Side-chain edits in a nanobody against RimM

Target, ribosome maturation factor RimM from Micrococcaceae (possibly one domain): MRLQVARIGKPHGIRGEVTVQVLTDVPDDRFAPGEVLHVIDGPVKTLTVTKSRWNKTILLVDFAEIKDRNMAETFRQAHLEIEVTGEEESASDEWYEHELLDLKVIHDGKQVGVITALRTNPAQDLLVFKDLNGEEVYLPFVDEFVPDVDPEAGTVTITPPAGLLELNQGEEEK

Starting nanobody: QVQLVESGGGLVQAGGSLRLSCAASGSISSFLLTGWYRQAPGKQRELVAAINIQGRIKYADSVKGRFTLSRDNAKNTVYLQMNSLKPEDTAVYYCNVLDYGLYWGQGTQVTVSS

The site on RimM combines a hydrophobic patch (Pro140, Phe145, Pro161, Leu164, Leu167) with an acidic tail (Glu171 to Glu173). The nanobody's CDR1 and CDR3 loops face the patch, while CDR2 runs beside the tail. Numbering is sequential along each chain, with no antibody scheme, so every residue here numbered above 114 belongs to the target.

All structures and binding effects below come from prediction, and none from measurement. Each variant is compared with the template, the best design up to that point.

1. What follows from changing leucine 32 to lysine, leucine 98 to glutamate and tyrosine 100 to phenylalanine? Predicted affinity decreases, and the variant cannot be placed reliably. In the template, Leu32 rests on the target's Tyr138 and Pro140, Leu98 fills the hydrophobic patch, and Tyr100 meets Gln124. Putting charges on nonpolar surface is a plausible cost, though no edit is tested alone.

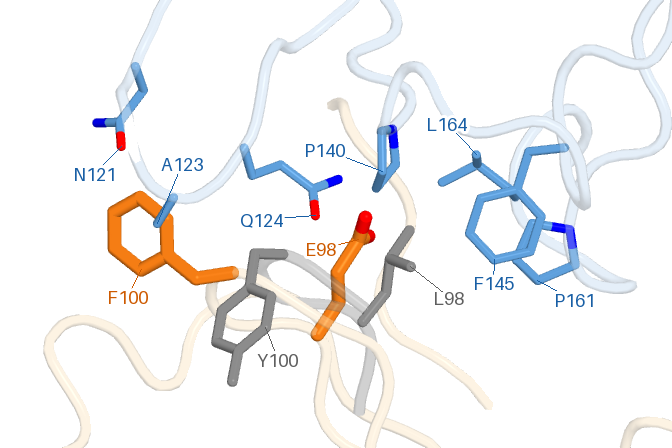
Leucine 98 to glutamate and tyrosine 100 to phenylalanine, overlaid on the template's pose near Phe145 and Gln124, with old side chains gray, new ones orange and target residues blue. Each close-up shows one of several predicted models, with close polar atoms joined by dashes; the text counts only contacts that most of the models share.

2. How does asparagine 52 to methionine fare with leucine 98 to aspartate? The variant is a much poorer predicted binder, with an uncertain pose. Methionine cannot reproduce the hydrogen bond from Asn52 to the target's Asn168, and aspartate would be costly to bury against Phe145 and Leu164. Either could contribute.

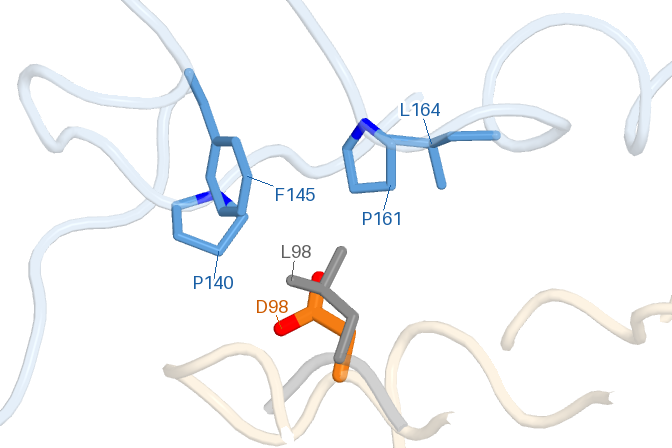
Leucine 98 to aspartate, overlaid on the template's pose beside Pro140, Phe145, Pro161 and Leu164.

3. What about leucine 98 to isoleucine with tyrosine 100 to valine, both in CDR3? The pair is predicted to weaken binding, and no dependable pose emerges. Both new residues are hydrophobic but branch close to the backbone, so they may fit the patch and Gln124 less well than the originals.

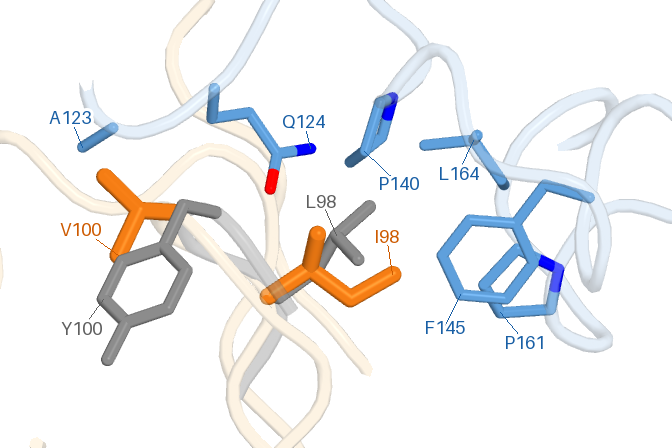
Leucine 98 to isoleucine and tyrosine 100 to valine, overlaid on the template's pose near Phe145 and Gln124.

4. What does arginine 56 to isoleucine do in CDR2? Predicted affinity decreases, and the placement becomes doubtful. Arg56 forms a salt bridge with the target's Glu135 and a hydrogen bond to the backbone of Asn168. An isoleucine side chain can make neither, which probably explains the drop.

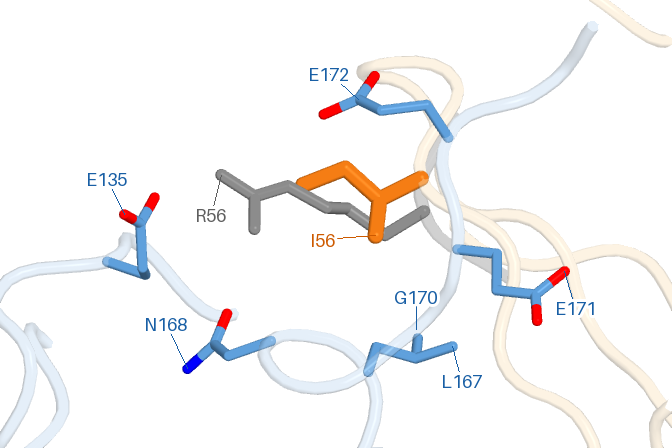
Arginine 56 to isoleucine, near Glu135 and Asn168.

5. How do asparagine 52 to phenylalanine, glycine 55 to histidine and lysine 58 to asparagine act together? They give a poorer predicted binder without a trustworthy pose. The original residues contact the target's Asn168, Glu173 and Glu166, respectively. Phenylalanine may crowd the space beside Leu167, but the effects cannot be separated.

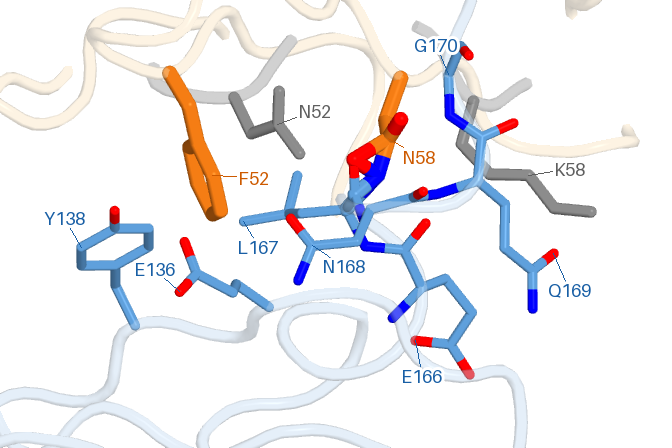
Asparagine 52 to phenylalanine and lysine 58 to asparagine, near Glu166, Leu167 and Asn168.

6. What is the effect of alanine 50 to tryptophan? This edit is predicted to weaken binding and leaves the pose unresolved. The small Ala50 already touches the target's Leu167, suggesting little room for an indole ring.

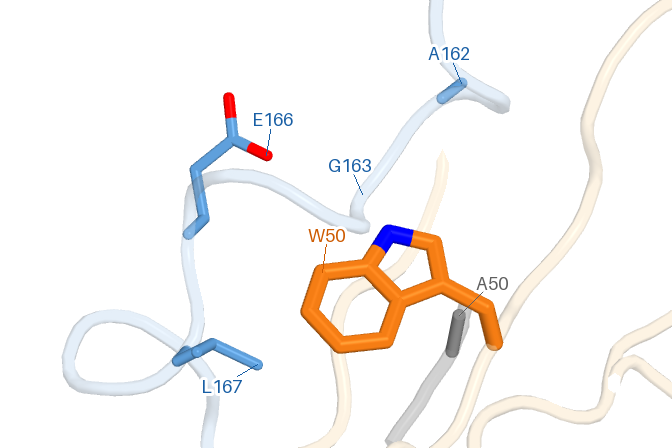
Alanine 50 to tryptophan, beside Gly163, Glu166 and Leu167.

7. What happens on changing glycine 55 to arginine? Predicted affinity increases greatly. Arg55 keeps glycine's main-chain hydrogen bond to the target's Glu173 and adds a salt bridge to that residue, while the nanobody's Gln54 gains contact with Tyr138. A positive charge beside the acidic tail is the likely benefit. This variant becomes the template.

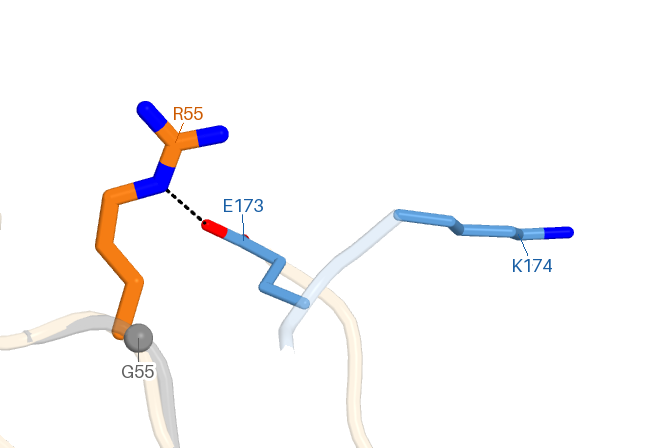
Glycine 55 to arginine, beside Glu173 and Lys174.

8. How does isoleucine 57 to threonine compare? It is a far poorer predicted binder, with no reliable pose. Ile57 hydrogen-bonds backbone to backbone with the target's Glu171 and lies against Glu173. Threonine is smaller and more polar, and may support this stretch of tail less well.

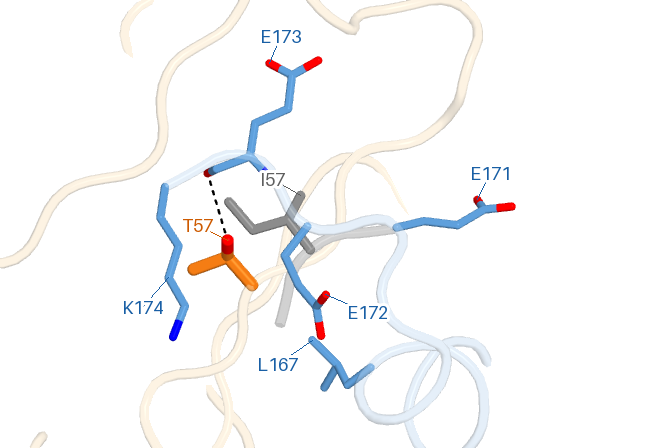
Isoleucine 57 to threonine, near Glu171, Glu172 and Glu173.

9. And isoleucine 57 to leucine? Predicted affinity decreases sharply. Leu57 retains both the backbone bond to Glu171 and the contact with Glu173, so the contacts do not explain the loss. Together with the threonine result, this suggests that isoleucine's particular shape matters.

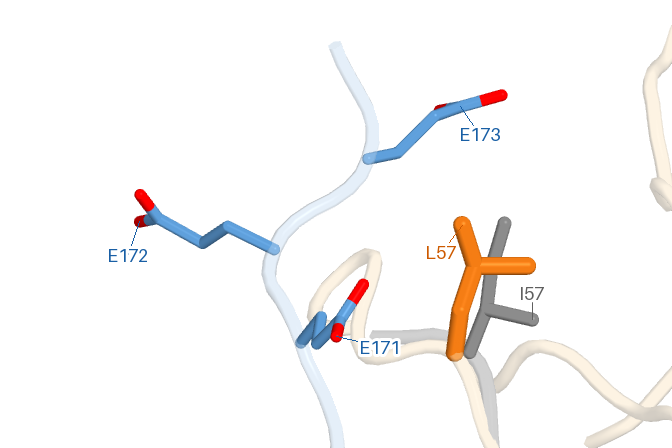
Leucine replacing isoleucine 57, alongside Glu171 to Glu173.

10. What comes of leucine 33 to arginine with isoleucine 51 to valine? The pair is predicted to weaken binding greatly, and the pose is uncertain. Arginine would bring a charge against the target's Leu164 and Leu167, where Leu33 sits, while valine shortens a side chain that touches Glu173. Their shares of the loss are unknown.

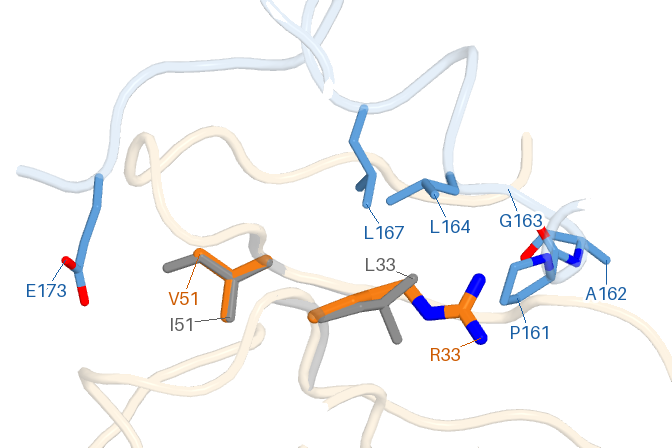
Leucine 33 to arginine and isoleucine 51 to valine, overlaid on the template's pose near Leu164, Leu167 and Glu173.

11. What results from asparagine 52 to glycine, glutamine 54 to asparagine and aspartate 99 to valine? Predicted affinity is essentially unchanged. Gly52 gives up the hydrogen bond to the target's Asn168 and only grazes Leu167. Asn54 takes over bonding to Asn168, leaving Gln54's contacts with Tyr138 and the Glu136 backbone, so gains and losses may cancel. Position 99 stays marginal to the interface, and the template stands.

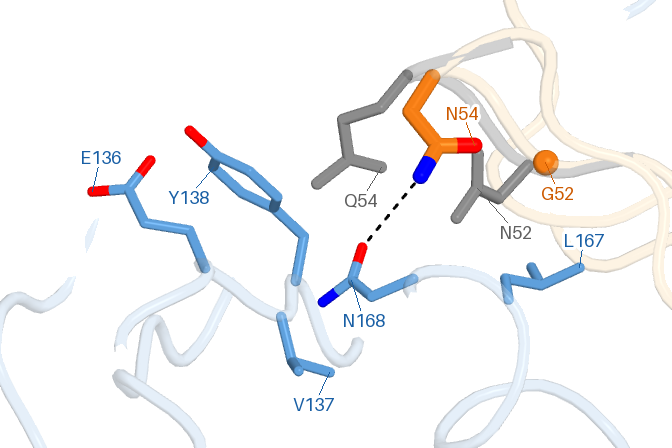
Asparagine 52 to glycine and glutamine 54 to asparagine, near Glu136, Tyr138 and Asn168.

12. What if leucine 33 to methionine accompanies asparagine 52 to glycine and glutamine 54 to asparagine? The variant is a better predicted binder. Asn54 again bonds to Asn168, and the longer, flexible Met33 reaches the target's Gly163 while keeping Leu164 and Leu167. The comparison with variant 11 points toward methionine, although that variant also altered position 99. All three edits enter the template.

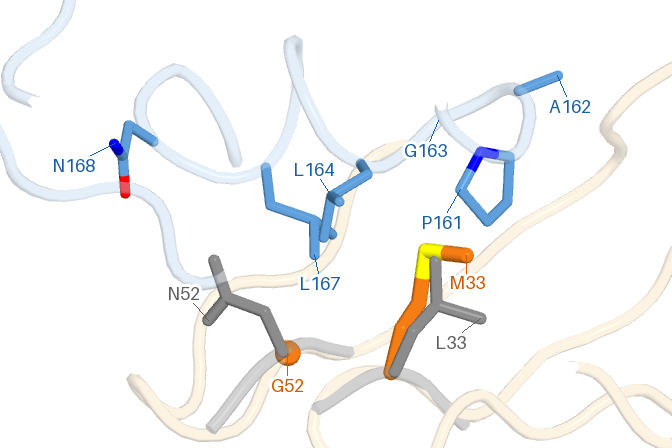
Leucine 33 to methionine and asparagine 52 to glycine, near Gly163, Leu164, Leu167 and Asn168.

13. How does arginine 56 to tyrosine turn out? It is predicted to weaken binding. The ring lies against the target's Asn168, Glu171 and Glu172, but the Glu135 salt bridge and the bond to the Asn168 backbone disappear. As with isoleucine, nonpolar surface appears to be no substitute for them.

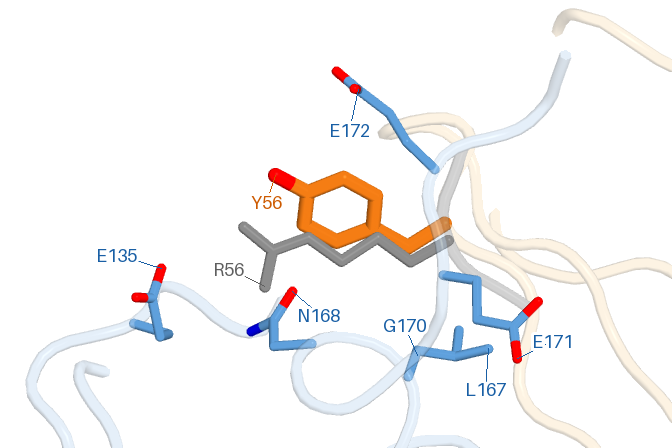
Arginine 56 to tyrosine, among Glu135, Asn168, Glu171 and Glu172.

14. What do asparagine 54 to histidine and arginine 56 to leucine do together? Predicted affinity decreases. His54 bonds to the target's Glu136 backbone instead of Asn168, and Leu56 touches the tail but loses arginine's salt bridge and hydrogen bond. This fits the other results at position 56, though histidine may contribute.

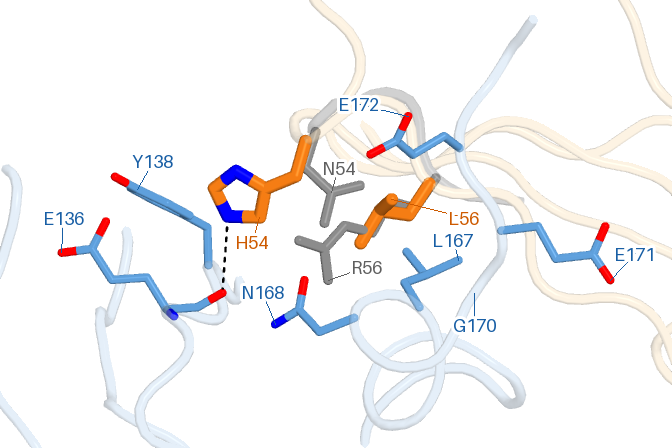
Asparagine 54 to histidine and arginine 56 to leucine, near Glu136, Asn168 and Glu171.

15. What follows from lysine 58 to threonine with tyrosine 59 to histidine? The pair is predicted to strengthen binding. Thr58 keeps lysine's contacts with the target's Glu166 and Leu167, while His59 lets go of Glu171. The framework's Leu47 now meets Ala162 and Gly163, hinting at closer seating, but neither edit can be credited alone. Both join the template.

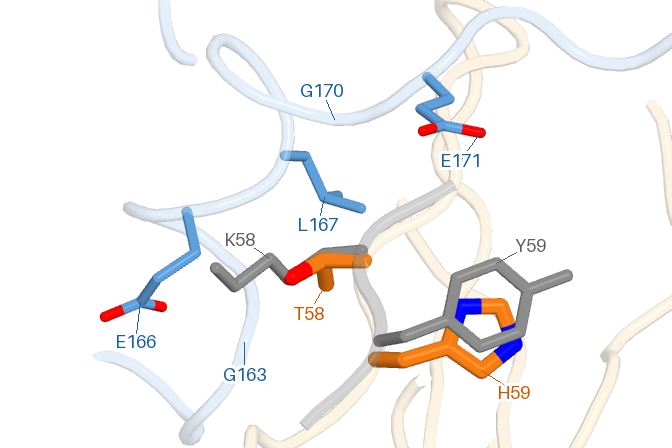
Lysine 58 to threonine and tyrosine 59 to histidine, near Glu166, Leu167 and Glu171.

16. How do isoleucine 57 to histidine and tyrosine 100 to arginine fare? They make a poorer predicted binder. His57 keeps the backbone bond to Glu171 and the contact with Glu173, and Arg100 touches the target's Ala123 and Gln124 as tyrosine does. The contacts offer no clear cause, although position 57 has been sensitive before.

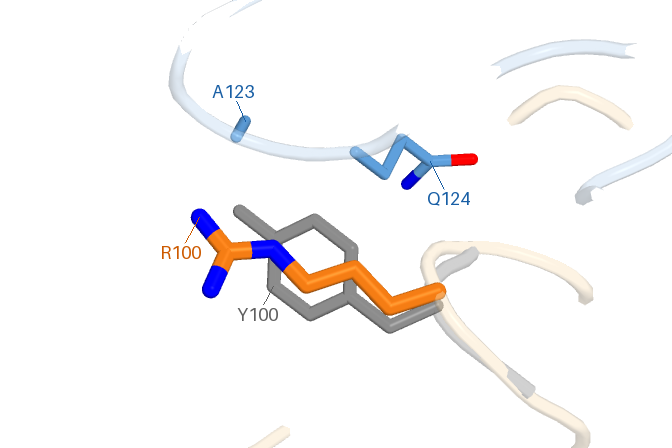
Tyrosine 100 to arginine beside Ala123 and Gln124, with the template overlaid on the variant's pose.

17. What about leucine 98 to isoleucine, aspartate 99 to glutamate and tyrosine 100 to leucine? Predicted affinity decreases steeply. Ile98 still touches the target's Pro140 and Pro161 but loses Phe145 and Leu164, and Met33 loses its own contact with Pro161. Glu99 makes no lasting contact, while Leu100 keeps tyrosine's neighbors. Poorer filling of the patch is a likely cause, though not an isolated one.

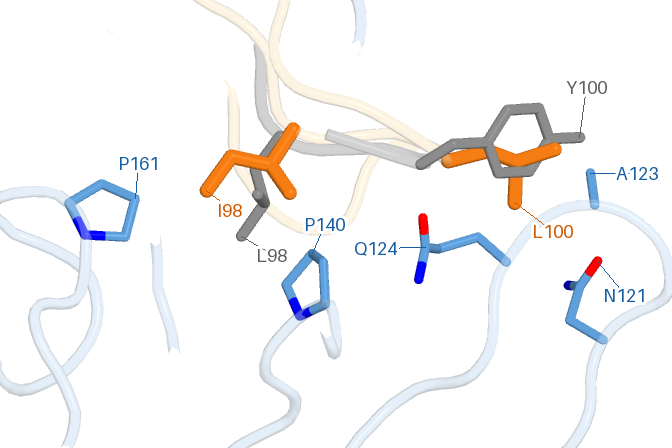
Leucine 98 to isoleucine and tyrosine 100 to leucine near Pro140, Pro161 and Gln124, with the template overlaid on the variant's pose.

18. What does methionine 33 to tyrosine do? It is predicted to weaken binding severely. Tyr33 keeps the target's Leu164 and Leu167 but misses Pro161 and Gly163. Leu32 also loses Pro140, and Leu98 loses Phe145 and Pro161, suggesting that the rigid ring props its neighbors away from the patch.

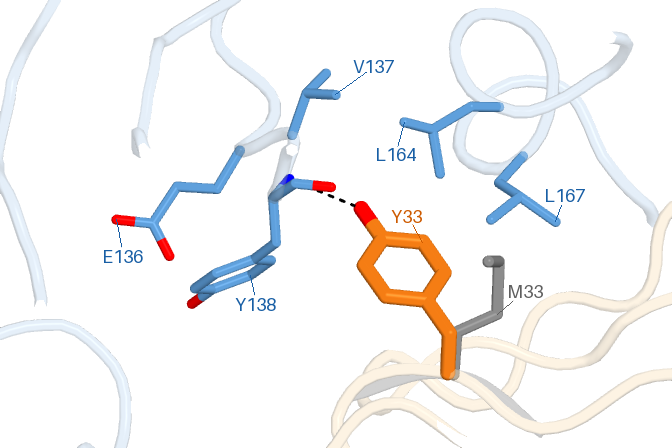
Methionine 33 to tyrosine near Tyr138, Leu164 and Leu167, with the template overlaid on the variant's pose.

The best design overall is variant 15, which carries Met33, Gly52, Asn54, Arg55, Thr58 and His59. It is a far better predicted binder than the starting nanobody, and its interface is modelled with confidence.

Its sequence: QVQLVESGGGLVQAGGSLRLSCAASGSISSFLMTGWYRQAPGKQRELVAAIGINRRITHADSVKGRFTLSRDNAKNTVYLQMNSLKPEDTAVYYCNVLDYGLYWGQGTQVTVSS

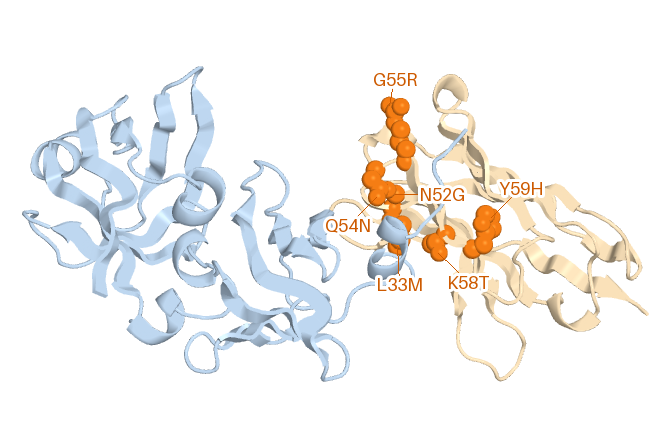
The final complex, with the target pale blue, the nanobody pale orange and side chains that differ from the start as orange spheres.

Over RimM's hydrophobic patch, the predictions favor nonpolar side chains of the right shape: methionine at nanobody position 33 and leucine at 98, flanked by Leu32 and Leu102. Tyr100 covers the edge at Ala123 and Gln124, while the framework's Tyr37 and Leu47 meet Ala162. Near Leu167, the favored design has small residues at 50, 52 and 58, with Asn54 bonding to Asn168.

On the acidic side, the predictions favor arginine at 55 and 56 and isoleucine at 57. Arg56 pairs with Glu135, and the backbones of 55 and 57 hold the tail. Arg55's salt bridge to Glu173 is not evident in the final model, where Arg71 still pairs with that residue.

The predictions argue against aromatic bulk at 33 or 50, uncharged replacements for Arg56, and even conservative swaps of Ile57. Charges facing the patch and isoleucine at 98 also look unfavorable, though these appear only alongside other edits.